Biochemist: The target is a bacterial CoA-binding domain-containing protein.

Target sequence: MSFQNPSDTEIRDLLLRVKNIAVVGLSPHPDRPSFGVSRVMQQAGYRIIPVRPGVTEVLNEKAWPDLSSVPDAIDLVDVFRKAEDVDAVVDEAIALKLPAIWIQLGIVNEAAAERARAAGMVVVMDKCLKVEWRRLMKY

Starting binder: QFRSLRELYPYLYEAFRKAYQEYVRQNPEYFEQLEQQQQNDDDEEEYSPYMDAVYAFDDALEALFQ

Predicted structure:
């Protein structure tokens, strides 16, 4: 069975309840999509938690090398990684019993997305978080 | 029917996104070469000319509607 995204209502409900967003693959370079999307979400009032090895801080937030090292509650995992790397992020999110994962625009791994959904997570794939937030919440 | 330019935002975004995605699909050799030319030291983030173009267009829309 192929993966299907949640409805607009379900995505809006997710965005209303999320507070802490762990961004896996968040670049420290301001011209990268991961930085720009995360900056918009931070300005919108969401807490951004950068998750990336080898970086100490992004967007004035301490960065952590992996999801398991993050000391705060994580409401949403936001993924900016290659499609083949999504499997590992999903496996870690399932092991930590995290509630939701967002696989950004242009990144498609249907098997991983369905595995996360089957484990009870809310899963969004191949959509831009800031665009959906603007569309469903702001505009 | 639209009452303001801001109501057009999702339609303009989606029209561009779909058109650019089809443009990439129809020109696989060009975009493969472009990806090869785009060396970066950050191999954690997915790099894609499609994503870069769509995000740049979205930034331009936001600036226009300010």
């Amino acid at each position: 069975m192929s993966f299907q995204n949640p409805s607009d209502t379900e995505i809006r409900d997710l965005l209303l309840r999320v507070k802490n967003i762990a961004v896996v693959g968040l670049s420290p370079h301001p011209d990268r999509p991961s930085f720009g999307v995360s900056r918009v979400m931070q300005q919108a009032g969401y807490r951004i938690i950068p998750v990336r090895p080898g970086v100490t801080e992004v967007l004035n937030e301490k960065a952590w090398p992996d999801l398991s090292s993050v000391p705060d509650a994580i409401d949403l995992v936001d993924v900016f990684r290659k499609a083949e790397d999504v499997d590992a992020v999903v496996d870690e999110a399932i092991a930590l019993k995290l509630p939701a994962i967002w696989i950004q625009l242009g990144i498609v791994n249907e098997a991983a997305a369905e595995r996360a959904r089957a484990a009870g997570m809310v899963v969004v794939m191949d959509k831009c978080l800031k665009v959906e937030w603007r569309r469903l919440m702001k505009y | 029917q639209f009452r303001s330019l801001r109501e057009l935002y999702p339609y303009l975004y989606e029209a561009f996104r779909k058109a650019y995605q089809e443009y990439v699909r129809q020109n696989p050799e060009y975009f493969e070469q472009l990806e090869q030319q785009q060396q970066n030291d950050d191999d954690e983030e997915e790099y894609s000319p499609y994503m870069d173009a769509v995000y740049a267009f979205d930034d331009a829309l936001e600036a226009l509607f300010q």

Structural biologist: However plausible, all structures and binding effects here are computed, not measured.

Biochemist: In the binder's third helix, Y50 and M51 touch target L105 and G106, and M51 also reaches I107. Is the Y50F, M51A variant predicted to bind more strongly?

Structural biologist: No, it appears comparable, so we keep the starting design. Both new residues touch only L105, suggesting the lost contacts matter little here.

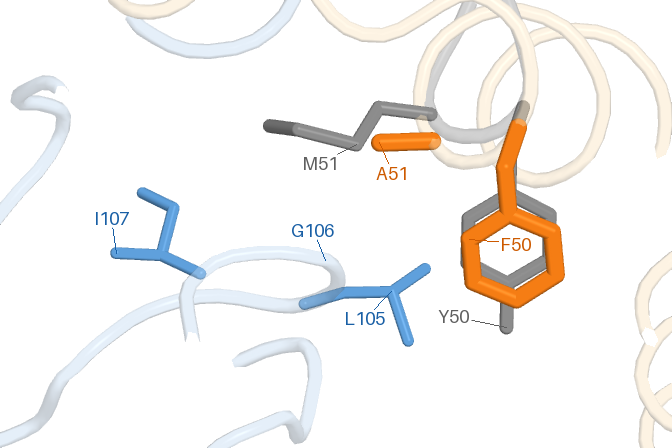
Y50F and M51A by target L105, G106 and I107, with old side chains gray, new ones orange and target residues blue. Throughout, dashed lines are the polar contacts of just the one model drawn; the text goes by what most predictions agree on, which may be fewer bonds.

Biochemist: Binder Q38 has no steady contact, loop E44 pairs with target R81, and E46 lies against R81, K82 and I107. Is predicted binding enhanced by Q38L, E44G and E46Y?

Structural biologist: Yes, and this becomes the working design. L38 stays uninvolved, G44 retains the backbone hydrogen bond to R81, and Y46 adds a backbone-to-backbone bond with target F80. Flexible glycine may help seat the ring, but no mutation is isolated.

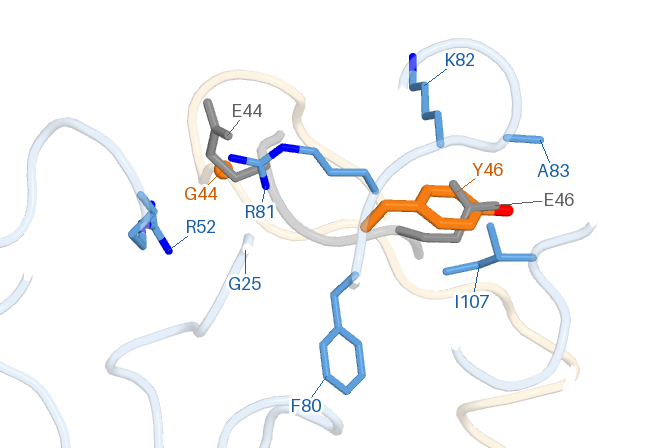
E44G and E46Y near target F80, R81 and K82.

Biochemist: Next come Y46R, replacing that ring, S48P, at a loop position without steady contacts, and E62Y, removing a salt bridge to target R134. Predicted binding: up, down or flat?

Structural biologist: Far down, with no reliable placement of the binder. Losing an acid and adding arginine probably suits this positively charged surface poorly, and proline may distort the loop.

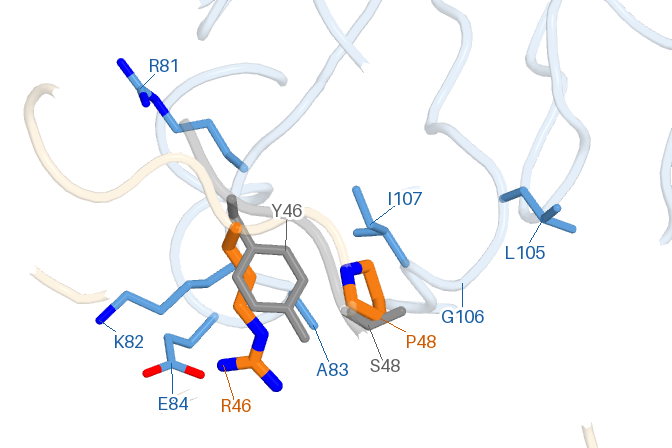
Y46R and S48P near target R81, K82 and I107.

Biochemist: Binder D43 engages target R32 and R52, G44 bonds to R81, and Y50 covers L105 and G106. Should D43N, G44R and Y50W bind more strongly in the model?

Structural biologist: No, more weakly. N43 loses its partners, R44 only grazes the target, and W50 touches just L105. The loop's shift toward positive charge may be unwelcome among arginines.

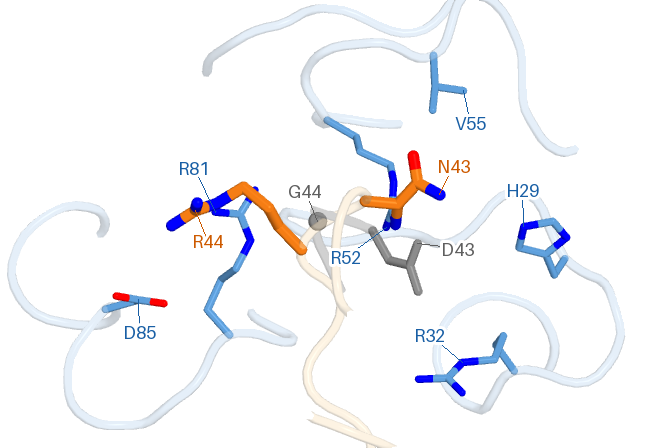
D43N and G44R near target R32, R52 and R81.

Biochemist: In helix three, binder D58 forms salt bridges with target K130 and R134. Does D58E enhance computed binding?

Structural biologist: No, it is essentially unaltered, and D58 stays. Glutamate preserves both the charge and the bridges, which probably explains the tie.

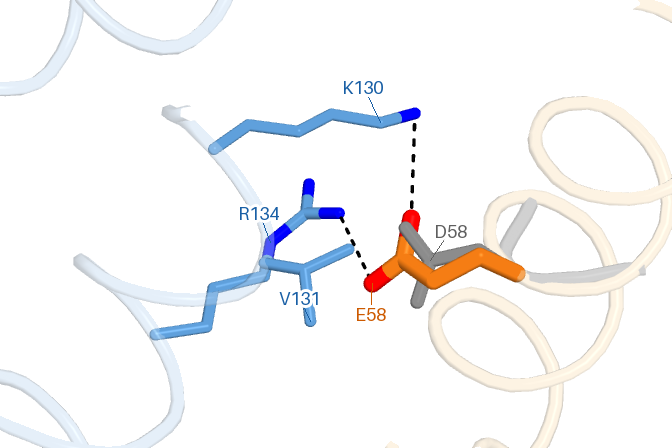
D58E beside target K130, V131 and R134.

Biochemist: D43L removes the acid facing target R32, Y46F alters the ring against R81, and Y50E replaces the one over L105. Which way does the prediction go?

Structural biologist: Down. F46 preserves the tyrosine's contacts, so suspicion falls on L43, which disengages, and E50, which puts charge against a greasy leucine.

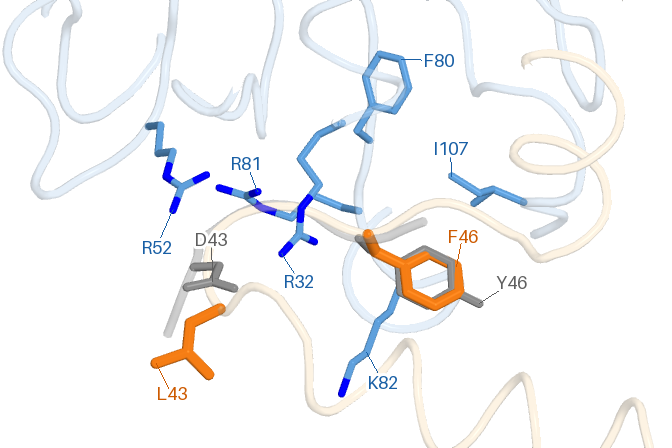
D43L and Y46F near target R32, F80 and R81.

Biochemist: Binder R6 touches target Y139, D43 pairs with R32, and Y55 rests on P33 and V37. Is tighter binding predicted for R6K, D43K and Y55E?

Structural biologist: No, it appears weaker. K6 still reaches Y139, but K43 has no steady partner. E55 gains a bridge to target K130 and loses V37, perhaps a poor trade on a nonpolar patch.

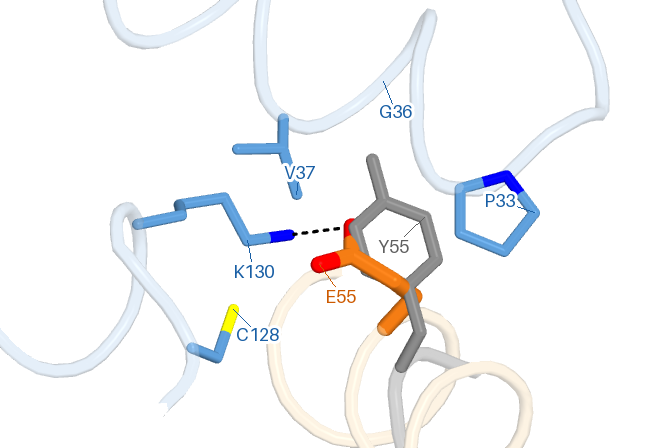
Y55E near target P33, V37 and K130.

Biochemist: In the first helix, binder Y13 meets target V131, while loop D42 now only brushes R52. Is modelled binding enhanced by Y13W and D42T?

Structural biologist: No, it is about the same, and neither is kept. W13 still meets V131 and T42 has no steady contact, so apparently little is gained or sacrificed.

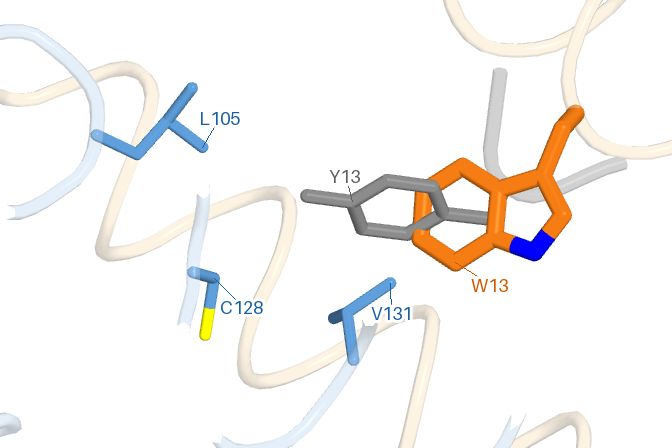
Y13W near target L105, C128 and V131.

Biochemist: Binder E62 leans on target R134 and forms a salt bridge with it. After E62D, is predicted binding up, down or flat?

Structural biologist: Up by a large margin, giving a new working design. D62 holds R134, adds a bridge to K138 and hydrogen-bonds to Y139. Elsewhere, binder R17 reaches target L105, and Y55 gains contacts with F80 and the L105 backbone. The shorter acid may let the whole helix settle better.

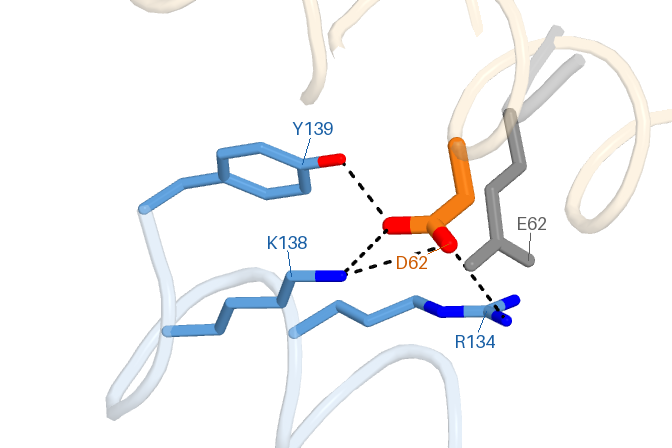
E62D beside target R134, K138 and Y139.

Biochemist: Binder Y9 touches target R134, R135 and Y139, Y47 touches R32 and P33, and D58 bridges K130 and R134. Are Y9S, Y47L and D58V predicted to strengthen binding?

Structural biologist: No, it appears far weaker. S9 disengages, L47 keeps only P33, and V58 only target V131. Lost aromatic surface and lost charge pairing could both contribute.

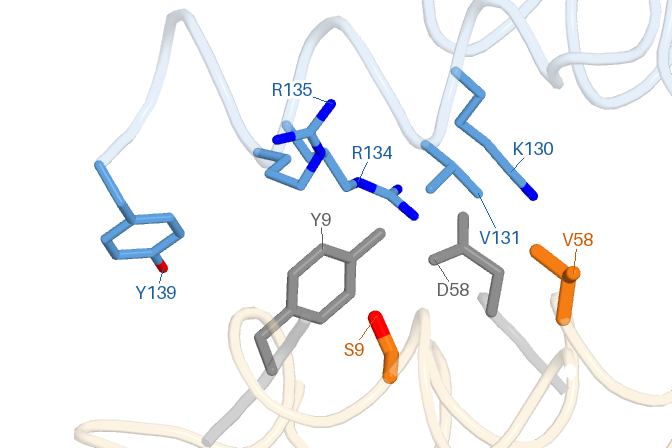
Y9S and D58V near target K130, R134 and R135.

Biochemist: Binder Y55 now nestles among target P33, V37, F80, L105, C128 and K130, hydrogen-bonding to Q104 and the L105 backbone. Does Y55I enhance predicted binding?

Structural biologist: No, it is greatly diminished. Isoleucine retains only P33, V37 and K130. Hydrophobicity alone seems insufficient: the pocket probably needs tyrosine's reach and hydroxyl.

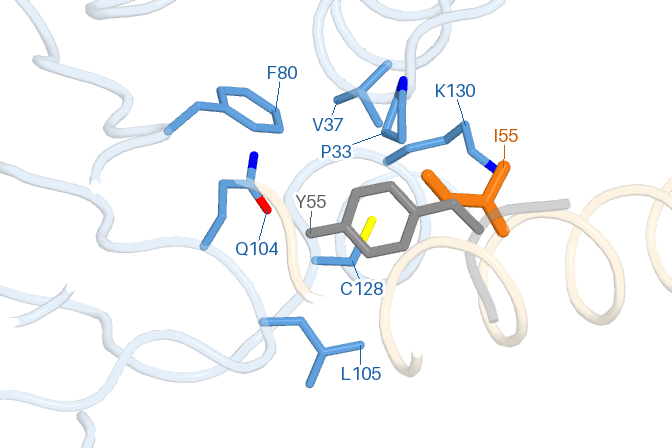
Y55I among target P33, V37, F80 and Q104.

Biochemist: Binder Y50 lies over target L105 and G106, and F65, near the binder's end, touches Y139. Where do Y50F and F65L send the prediction?

Structural biologist: Up, and both join the working design. Each keeps its partners, while binder Q66 and the D62 backbone gain hydrogen bonds to Y139. Smaller leucine may let the helix end approach, though neither mutation is tested alone.

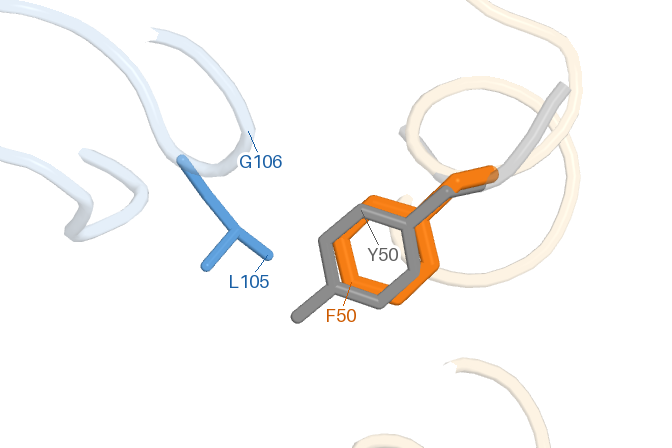
Y50F against target L105 and G106.

Biochemist: Binder D58 still bridges target K130 and R134. On this background, is D58E predicted to bind more strongly?

Structural biologist: No, more weakly, although it tied earlier. The bridges persist, so the contacts don't explain the drop. The interface may now have less room for a longer acid.

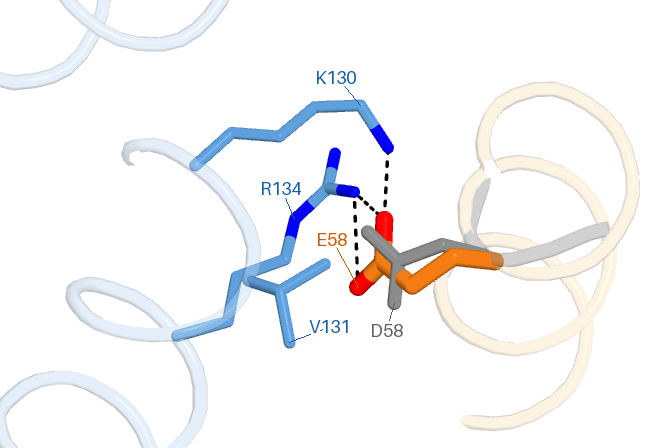
D58E near target K130 and R134.

Biochemist: Binder R17 touches target L105, while E45 pairs with R32 and hydrogen-bonds to S34. Do R17P and E45L enhance computed binding?

Structural biologist: No, it falls sharply, and no dependable complex emerges. Proline could break the first helix, and leucine cannot replace glutamate's polar bonds. Either might suffice.

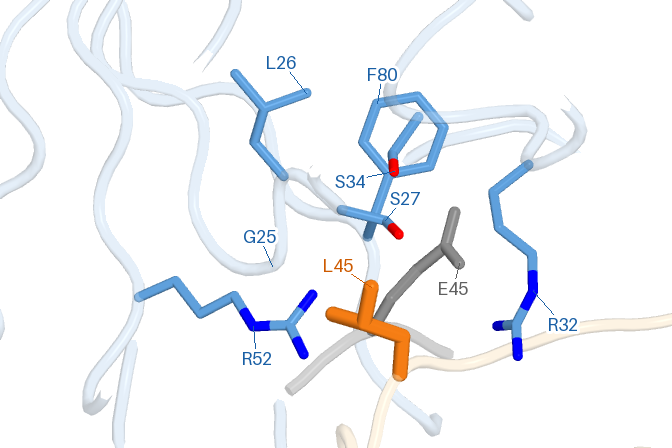
E45L near target S27, R32 and S34.

Biochemist: Binder Y13 meets target V131, D42 now engages S27, R32 and R52, and D59 bridges K130 and R134. Up, down or flat for predicted binding with Y13Q, D42L and D59V?

Structural biologist: Far down, with the binder's position uncertain. Stripping acids from separate basic patches is a plausible cause, though the missing ring may matter too.

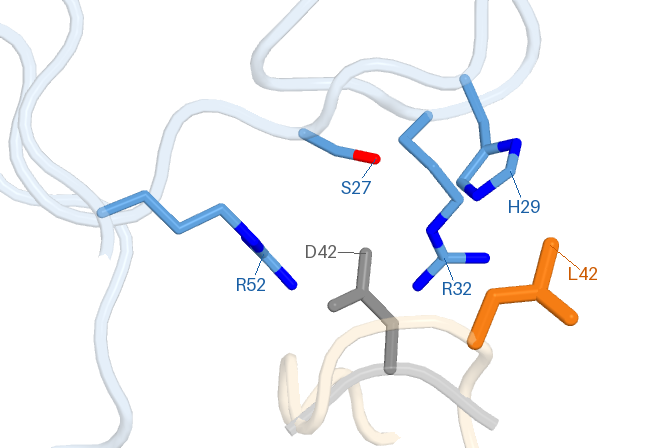
D42L near target S27, R32 and R52.

Biochemist: Binder Q39 skims target K82, E45 holds R32 and S34, and D62 holds R134, K138 and Y139. Is stronger binding expected from Q39G, E45A and D62R?

Structural biologist: No, far weaker, with no trustworthy docking arrangement. Alanine removes the loop's polar grip, and R62 would probably be repelled by the bases that aspartate attracts.

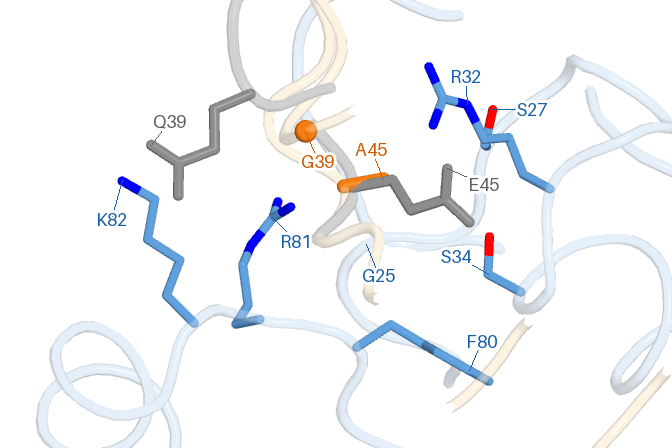
Q39G and E45A near target R32, S34 and K82.

Biochemist: The backbone of binder G44 bonds to target R81, D59 bridges K130 and R134, and L65 touches Y139. Is predicted binding enhanced by G44Q, D59E and L65I?

Structural biologist: No, diminished. E59 and I65 keep their partners, but Q44 gives up that bond to touch target R52 and P53. The loop may be repositioned, though the other mutations could share the blame.

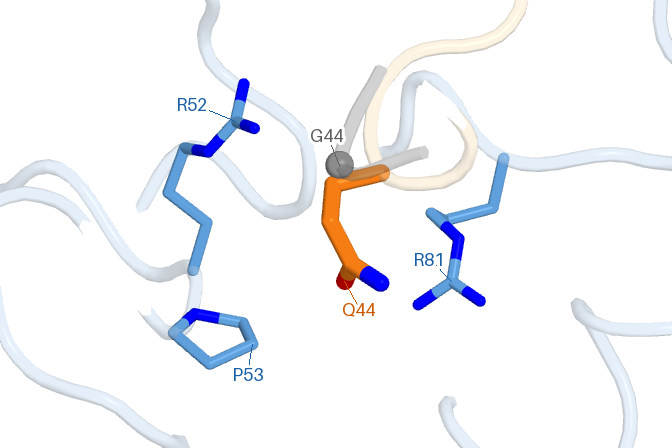
G44Q near target R52, P53 and R81.

Biochemist: Binder R6 touches target Y139, Y9 spans R134, R135 and Y139, and F50 covers L105 and G106. Which way does predicted binding move with R6P, Y9E and F50M?

Structural biologist: Far down. P6 disengages, M50 keeps only L105, and E9 bridges R134 but loses Y139. An added salt bridge apparently cannot offset the lost packing and possible helix strain from proline.

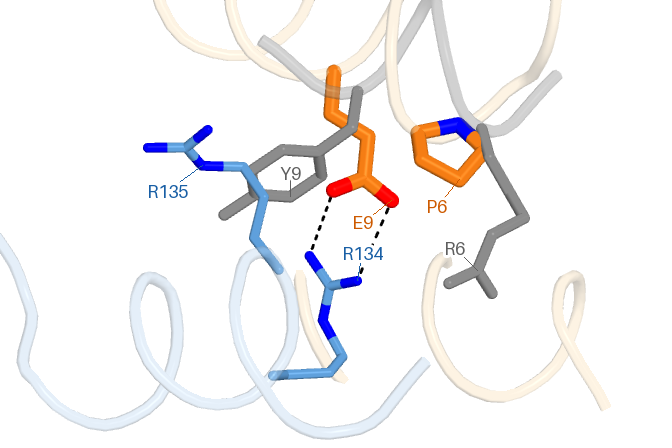
R6P and Y9E near target R134 and R135, with the old binder overlaid on the new pose.

Biochemist: Which design comes out best overall?

Structural biologist: The one carrying Q38L, E44G, E46Y, Y50F, E62D and F65L, predicted to bind far better than the start.

Final binder: QFRSLRELYPYLYEAFRKAYQEYVRQNPEYFEQLEQQLQNDDDGEYYSPFMDAVYAFDDALDALLQ

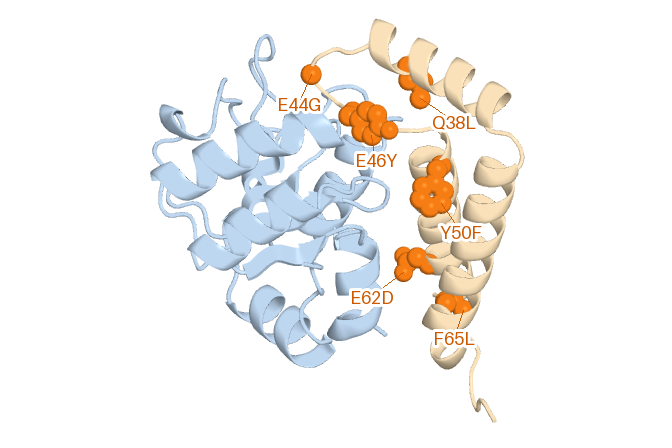
The final complex, with target pale blue, binder pale orange and mutated side chains as orange spheres.

Biochemist: So what does this target want from a binder?

Structural biologist: The predictions favor acids facing its basic patches: binder D42 and E45 near target R32, and D58, D59 and D62 along K130, R134 and K138. Short aspartate is preferred at 62 and, in the final setting, at 58. Tyrosine at 55 is favored in the pocket by target V37 and Q104.

Combined mutations give less certain support to glycine at binder 44, aromatics at 9, 46 and 50, and leucine at 65. They argue against stripping interface acids, adding positive charge near the target's arginines, and putting proline into the binder's first helix.